User: Which surface of the target does this binder cover? The target is an EDD domain protein of the DegV family from Eubacteriales, and the binder is a nanobody.
Target sequence: MAVKILTDSTSYLKEQIREELDIRMVSLNIAFEDESIREMDIDNDSFYSKMALKGIPTSSQPAVGELYDAMLKVVEKGDDLCCIFLSSEMSGTLATGELVKEMILEKHPEARIEIIDSRSNCMQLGFAVISAARAAKEGKAIEAVNRKGYGLTKKLSFMF
Starting nanobody sequence: EVQLVESGGGLVRAGGSLRLSCAASLRASGYIGLLMGWFRQDPGKEREFVAAIEWSDGSTSYPDSVKGRFTISKDNARNAVYLQMNNLKPEDTAVYYCAVGVLRTSGEFLPPYWGQGTQVTVSS

Here is the predicted structure of the unmutated complex.
Amino acid sequence: MAVKILTDSTSYLKEQIREELDIRMVSLNIAFEDESIREMDIDNDSFYSKMALKGIPTSSQPAVGELYDAMLKVVEKGDDLCCIFLSSEMSGTLATGELVKEMILEKHPEARIEIIDSRSNCMQLGFAVISAARAAKEGKAIEAVNRKGYGLTKKLSFMF
Amino acid sequence: EVQLVESGGGLVRAGGSLRLSCAASLRASGYIGLLMGWFRQDPGKEREFVAAIEWSDGSTSYPDSVKGRFTISKDNARNAVYLQMNNLKPEDTAVYYCAVGVLRTSGEFLPPYWGQGTQVTVSS
Repeated sequence: MAVKILTDSTSYLKEQIREELDIRMVSLNIAFEDESIREMDIDNDSFYSKMALKGIPTSSQPAVGELYDAMLKVVEKGDDLCCIFLSSEMSGTLATGELVKEMILEKHPEARIEIIDSRSNCMQLGFAVISAARAAKEGKAIEAVNRKGYGLTKKLSFMF
Repeated sequence: EVQLVESGGGLVRAGGSLRLSCAASLRASGYIGLLMGWFRQDPGKEREFVAAIEWSDGSTSYPDSVKGRFTISKDNARNAVYLQMNNLKPEDTAVYYCAVGVLRTSGEFLPPYWGQGTQVTVSS
């Protein structure tokens, strides 16, 4: 039984480091008025061209089915799951993760799944994910891995 | 926990119409790719897909057996879906269940949440 790490595309972790540290990633969606595009599927040139034509897009959250499949793939193998997502103040991704966790626990009540609100994005989120993934790769139990995922954000919350 | 409450079932003559309602406890509009829909079941048979609507883009799906006769719609303010059933036939007689679920990347609709069901009976 291992601990597996899942994060979202706003961690901006490159494929090489995700492969090296066995990090799973789901994409948020970027919505223009007439289309929705997975963040991981769009390149910078396409993105800026669409903004020039259609205005500034909204950022949202992963599709429920995509997140369900990603999380279930871990649980089906009997592994523990640590999900670390961008700030719940910025996106519905955390809420989507909690719904999916509830759905998986209906069929797999024995599963150990943690949904962590990093309260951050981009570089800060990426560091928390890397720290948790290294703990998991060292064979640490889910409790230790979760502590890395909560990181500095949780400590700062307790200090005030 | 998701709670689903159906209403609007009853007895109707062939060729008639009924409108089913389903209110949900979760805010379906807060998710991408969350579907609400209707299934129906005769005693001793598996539940048959009837209609689904995706909340984020309003897209709908129907099997051929009801296409053109049944229409699913949503009401964001009431957090509810409706099934308008027109030109009803005796073979439409069943218990109708509201469901909330996801469309997996495989294309499978997986509805882990079900309502209690409402009886629709179509007489000759």

Model: It covers two neighbouring helical stretches of the target, one around Val64 to Leu72 and one around Ala95 to Lys107, plus the strand and loop residues just before the first, Ser60 to Ala63. The surface is mixed: Val64, Leu99 and Met103 are greasy, Tyr68 is aromatic, and Glu66, Asp69, Glu102 and Glu106 are acidic.

The nanobody meets it with two loops. From CDR1, Tyr31 lies against Val64, Thr96 and Leu99, while Ile32 rests on Gln61 and Ala63. From CDR3, Val102 touches Val64, Gly65 and Met103, Arg104 forms a salt bridge with Asp69, and Pro112 and Tyr113 sit on Met103. Numbers simply count along each chain. Every structure and every binding outcome we discuss is computed; none has been measured.

User: Start with Ile32 in CDR1. What's the verdict on Ile32→Arg?

Model: Neutral; predicted binding is unchanged, and the parent sequence stays. Ile32 touches target residues Gln61 and Ala63, and its backbone hydrogen-bonds to the backbone of Val64. Arg32 keeps that bond and the Ala63 contact, reaches Asn29, and its side chain hydrogen-bonds to the backbone of Gln61. The new polar contacts probably make up for the lost greasy one.

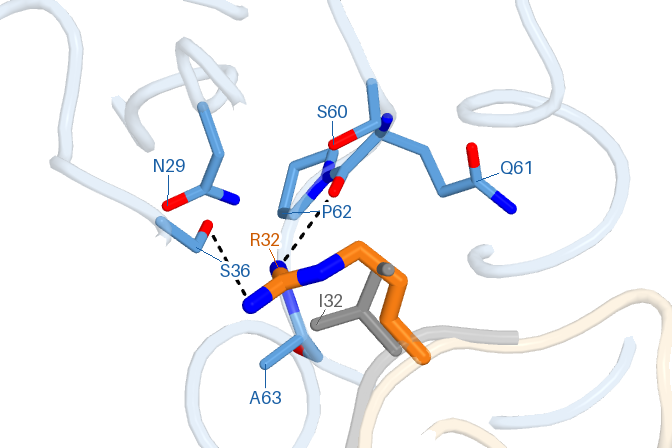
Close-up of Ile32→Arg, with the old side chain in gray, the new one in orange and target residues including Gln61 and Ala63 in blue. Throughout, dashed lines are the polar contacts of just the one model drawn; the discussion ignores those that don't recur across predictions.

User: In CDR3, Thr105 sits by the target's Asp69. Were the binder to carry Thr105→Asn, how would it fare against the parent sequence?

Model: Likely on par with it, by the prediction, so the mutation isn't carried forward. Thr105 holds Asp69 in three ways: a backbone hydrogen bond, a side-chain hydrogen bond and direct packing. Asn105 keeps only the backbone bond. That bond may be the part that matters most here.

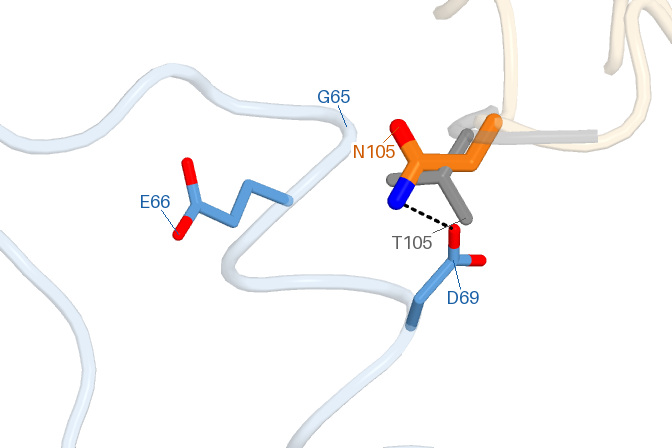
Close-up of Thr105→Asn, with target residues Gly65, Glu66 and Asp69.

User: Back to position 32. What consequence does Ile32→Asp have for binding?

Model: Binding is predicted to become weaker, and the parent sequence stands. The model finds no arrangement it trusts for Asp32, so there are no new contacts to compare. A plausible reason is that Asp is short and charged: it offers neither the greasy surface of Ile nor the length of Arg, which was tolerated here.

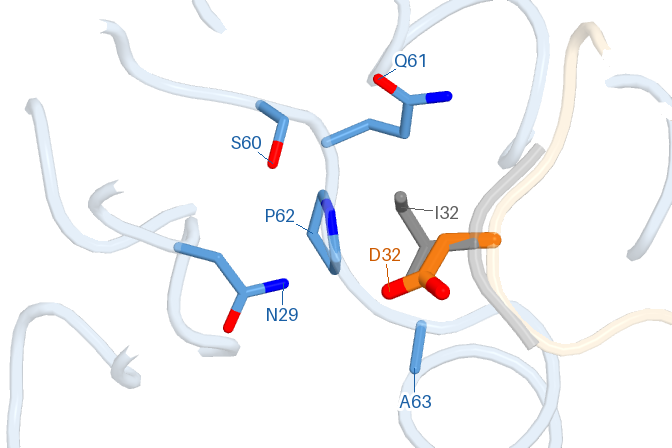
Close-up of Ile32→Asp, with target residues including Gln61 and Ala63.

User: Gly30 is also in CDR1, and its backbone hydrogen-bonds to the target's Gln61. Is Gly30→Ser an upgrade or a downgrade?

Model: Neither; the model calls it a sideways move, and the parent sequence is kept. Ser30 makes the same backbone hydrogen bond to Gln61. Its small side chain adds no contact with the target, which fits the flat result.

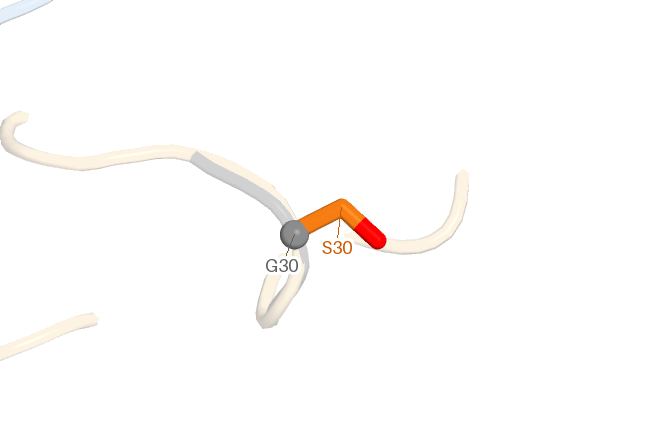
Close-up of Gly30→Ser, with no target residue close enough to be drawn.

User: Now Tyr31, which lies against Val64, Thr96 and Leu99. Can you tell me, is the Tyr31→Lys variant better, worse or the same?

Model: Far worse, according to the prediction, so Tyr31 stays. With Lys31 the model no longer settles on a reliable pose. Tyr31 spreads an aromatic ring over a largely nonpolar patch between the two helices. Lys has no ring and carries a charge that such a patch is unlikely to welcome.

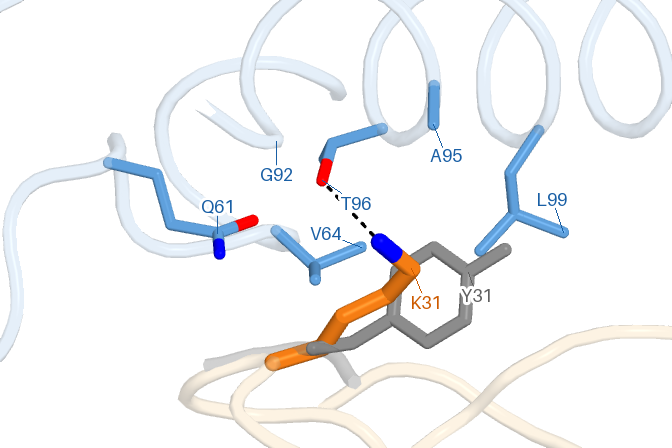
Close-up of Tyr31→Lys, with target residues including Val64, Thr96 and Leu99.

User: What's the verdict on Leu26→Gly, at the start of CDR1?

Model: Strongly unfavourable, with much weaker binding predicted; the parent sequence is unchanged. That is a large drop for a residue that only grazes the target's Leu99, and the contacts alone don't account for it. Gly26 also leaves the model without a dependable pose. Gly has no side chain and is very flexible, so the loop itself may be less well held.

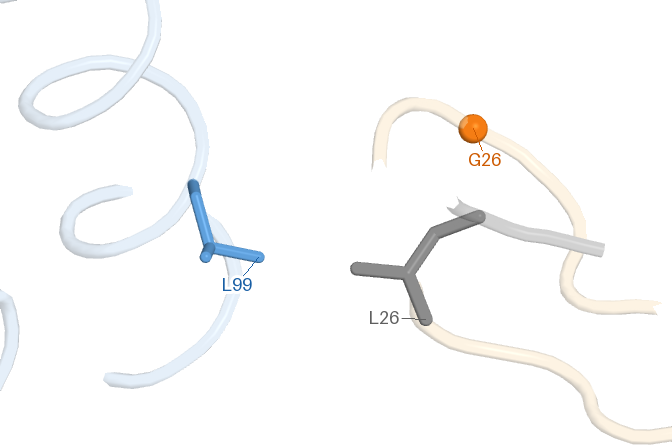
Close-up of Leu26→Gly, with target residue Leu99.

User: In CDR3, Val102 touches Val64, Gly65 and Met103. Were the binder to carry Val102→Leu, how would it fare?

Model: Likely better than the parent sequence, the model says, so this mutation is carried forward. Leu102 keeps all three of those contacts and adds Tyr68. Leu is slightly larger than Val and equally nonpolar, so the probable gain is more greasy surface against the first helix.

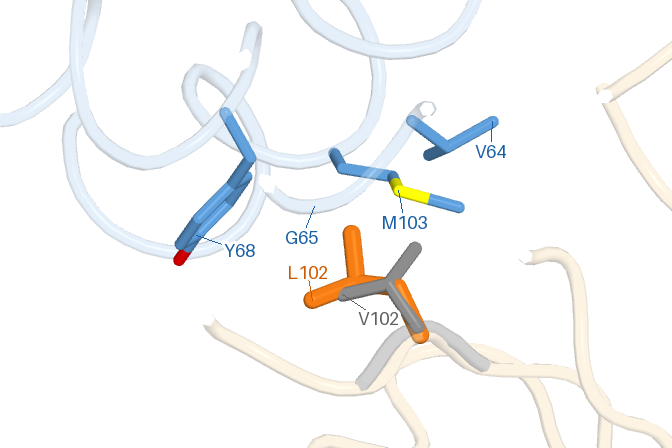
Close-up of Val102→Leu, with target residues Val64, Gly65, Tyr68 and Met103.

User: With Leu102 in place, what consequence does Ala28→Leu in CDR1 have for binding?

Model: Binding is predicted to become stronger, and Leu28 joins the parent sequence. Yet neither Ala28 nor Leu28 holds a steady contact with the target. The new contacts appear elsewhere in CDR1: Tyr31 now reaches Ala95, and Leu34 touches Val64 and Leu99. The larger side chain may act indirectly, by shifting the loop, but the contacts don't prove it.

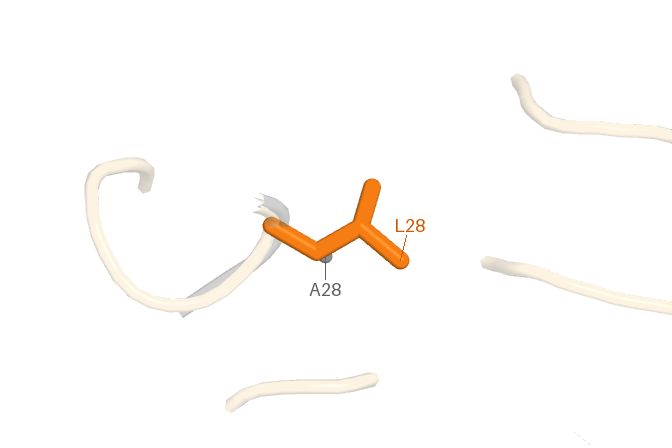
Close-up of Ala28→Leu, with no target residue close enough to be drawn.

User: Return to Thr105, which in this parent sequence touches Glu66 as well as Asp69. For binding to the target, is Thr105→Arg an upgrade or a downgrade?

Model: A downgrade, by the prediction, so Thr105 remains. Arg105 keeps the backbone hydrogen bond to Asp69 but loses the side-chain bond and the packing on Glu66 and Asp69. Asn105 gave up similar contacts at no predicted cost, so the loss alone is a weak explanation. What sets Arg105 apart is its positive charge close to the target's Arg38, a likely source of repulsion.

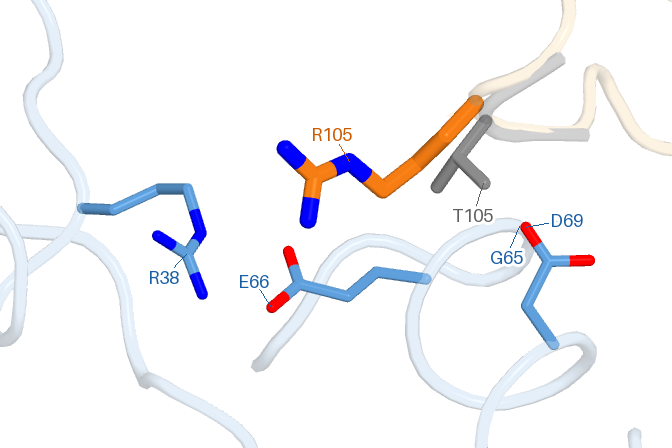
Close-up of Thr105→Arg, with target residues Arg38, Gly65, Glu66 and Asp69.

User: Near the end of CDR3, Pro112 sits on Met103. Is the Pro112→Ile variant better, worse or the same?

Model: Better, the model predicts, and Ile112 is carried forward. It stays on Met103 and extends to Glu106. Around it, Arg104 gains packing on Asp69 and Tyr113 gains Glu106, while Tyr31 loses Ala95, Leu34 loses Val64 and Leu102 loses Met103. So the contacts are a trade, not a pure gain; the broader nonpolar side chain on the second helix is a reasonable guess at what tips it.

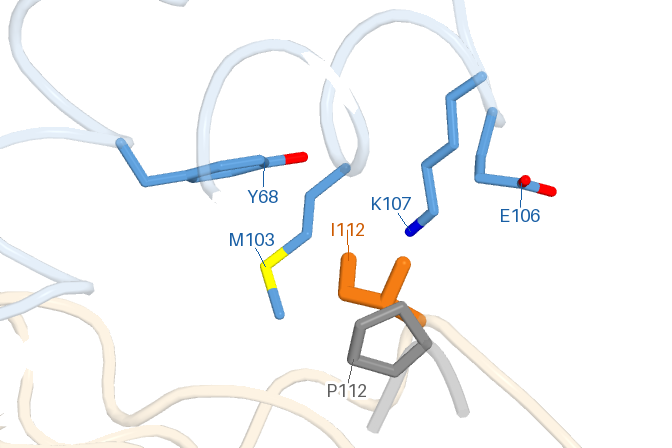
Close-up of Pro112→Ile, with target residues Tyr68, Met103, Glu106 and Lys107.

User: Its neighbour Tyr113 rests on Met103 and Glu106. What's the verdict on Tyr113→Phe?

Model: Neutral; no change in binding is predicted, and Tyr113 is kept. Phe113 holds both contacts and adds Glu102, while Leu102 regains Met103 and Leu26 loses Leu99. The two side chains differ only by a hydroxyl, which makes no hydrogen bond to the target in this parent sequence, so removing it plausibly costs little.

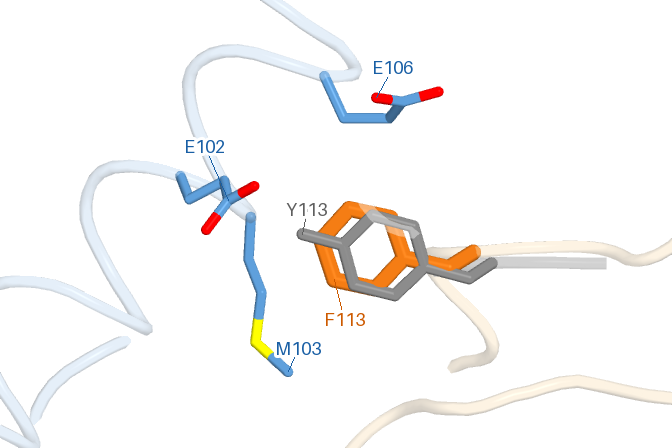
Close-up of Tyr113→Phe, with target residues Glu102, Met103 and Glu106.

User: Leu103, also in CDR3, only brushes the target's Gly65. Were the binder to carry Leu103→Phe, how would it fare?

Model: Likely on par with the parent sequence, which the model gives no reason to replace. Phe103 is bulkier and aromatic but makes the same marginal contact with Gly65. The added ring seems to find nothing on the target to use.

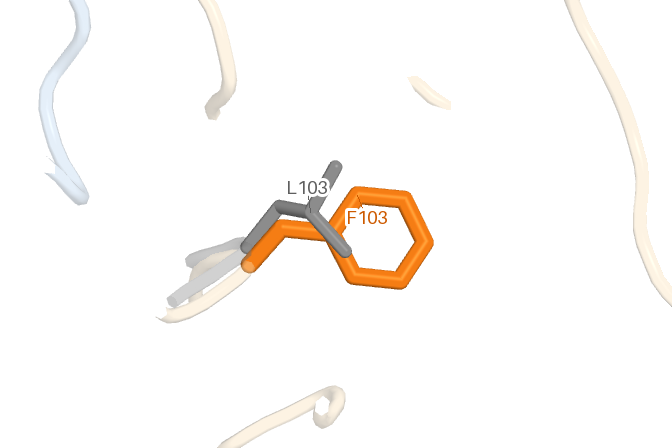
Close-up of Leu103→Phe, with no target residue close enough to be drawn.

User: What consequence does Gly30→His have for binding?

Model: None; binding is predicted to be unchanged, and Gly30 stays. His30 keeps the backbone hydrogen bond to Gln61, as Ser30 did. Elsewhere Leu34 gains Val64 and Ile112 loses Glu106, with no net effect on the ranking.

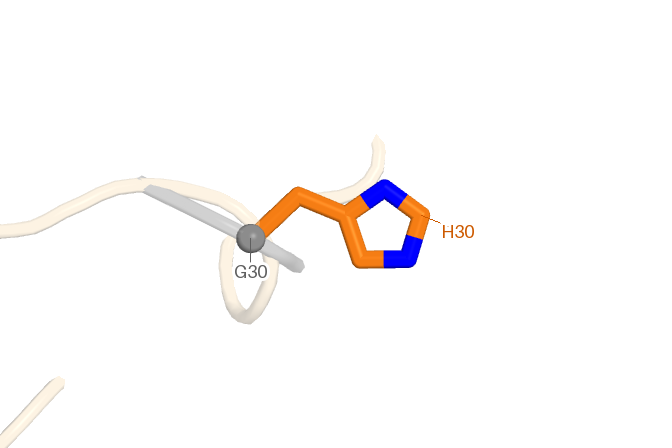
Close-up of Gly30→His, with no target residue close enough to be drawn.

User: In the current parent sequence Leu26 packs properly against Leu99. Is Leu26→Met an upgrade or a downgrade?

Model: Neither; the prediction is a sideways move, and Leu26 is retained. Met26 only skims Leu99, so some contact is lost. Unlike Gly, though, Met is still a sizeable nonpolar side chain, which may be what this position needs.

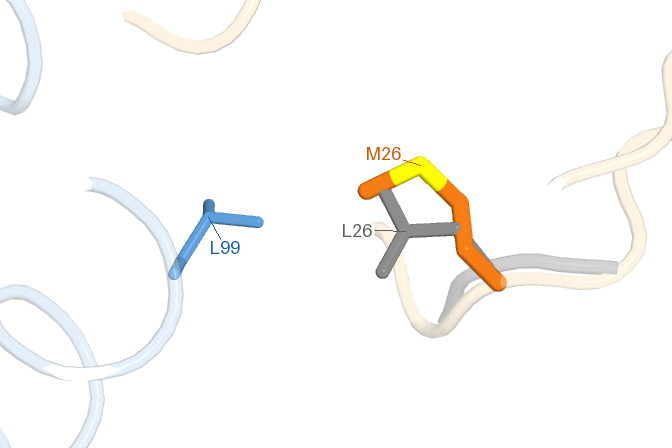
Close-up of Leu26→Met, with target residue Leu99.

User: And Gly30→Leu: better, worse or the same?

Model: The same, as far as the model can tell, so the parent sequence holds. The backbone hydrogen bond to Gln61 survives again. Tyr31 regains Ala95 and Leu34 regains Val64, but these extra contacts bring no predicted benefit.

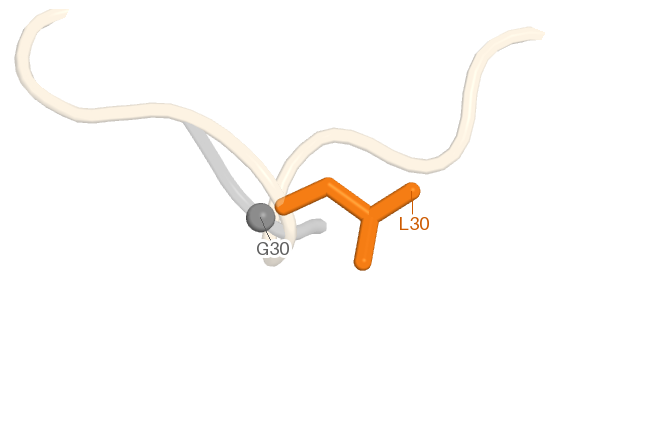
Close-up of Gly30→Leu, with no target residue close enough to be drawn.

User: What's the verdict on Leu26→Ile?

Model: Neutral, with binding predicted to hold steady; Leu26 stays. Ile26, like Met26, makes only slight contact with Leu99. It too keeps a nonpolar side chain at the position, consistent with the idea that bulk matters more here than exact shape.

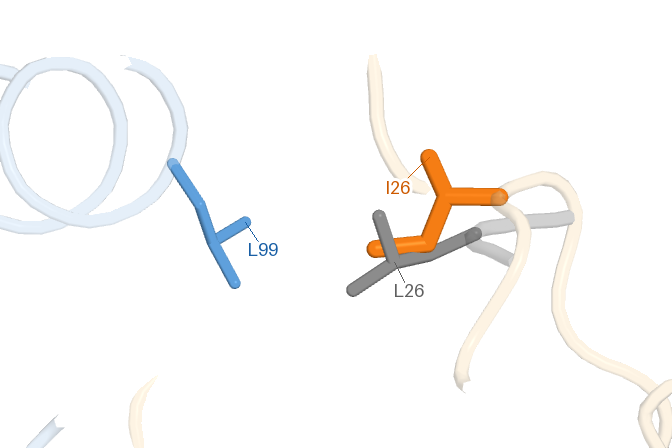
Close-up of Leu26→Ile, with target residue Leu99.

User: Which design comes out on top?

Model: The one carrying Ala28→Leu, Val102→Leu and Pro112→Ile. It is predicted to bind far better than the starting nanobody, and its modelled interface is confident.
Final nanobody sequence: EVQLVESGGGLVRAGGSLRLSCAASLRLSGYIGLLMGWFRQDPGKEREFVAAIEWSDGSTSYPDSVKGRFTISKDNARNAVYLQMNNLKPEDTAVYYCAVGLLRTSGEFLPIYWGQGTQVTVSS

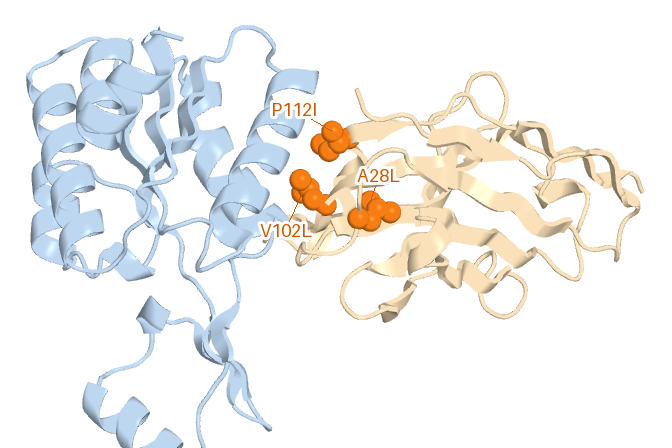
The whole final complex, with the target in pale blue, the binder in pale orange and the side chains that differ from the start as orange spheres.

User: So what does this target want from a binder?

Model: The predictions favor nonpolar side chains over the greasy parts of the two helices. At position 31, Tyr covers Val64, Thr96 and Leu99, and Lys is strongly disfavored. Position 26 accepts Leu, Met or Ile beside Leu99, but not Gly. At 102, Leu is preferred to Val against Val64 and Tyr68; at 112, Ile is preferred to Pro against Met103 and Glu106. Position 113 takes Tyr or Phe. Leu28 also helps, though without touching the target, so its reason stays open.

The polar edge asks for other things. Arg104 pairs with Asp69, a sensible match of opposite charges, although no mutation tests it. Position 105 tolerates Thr or Asn, while Arg, near the target's Arg38, is best avoided. Position 32 works with Ile or Arg but not Asp. Position 30 contributes its backbone bond to Gln61, and Gly, Ser, His and Leu all rank alike there, so it offers freedom but little gain. Swapping Leu103 for Phe brings nothing either.

In short, the predictions favor filling the greasy patches, keeping the bonds at Gln61, Val64 and Asp69, and avoiding a bare Gly at 26 or a charge where Tyr31 sits.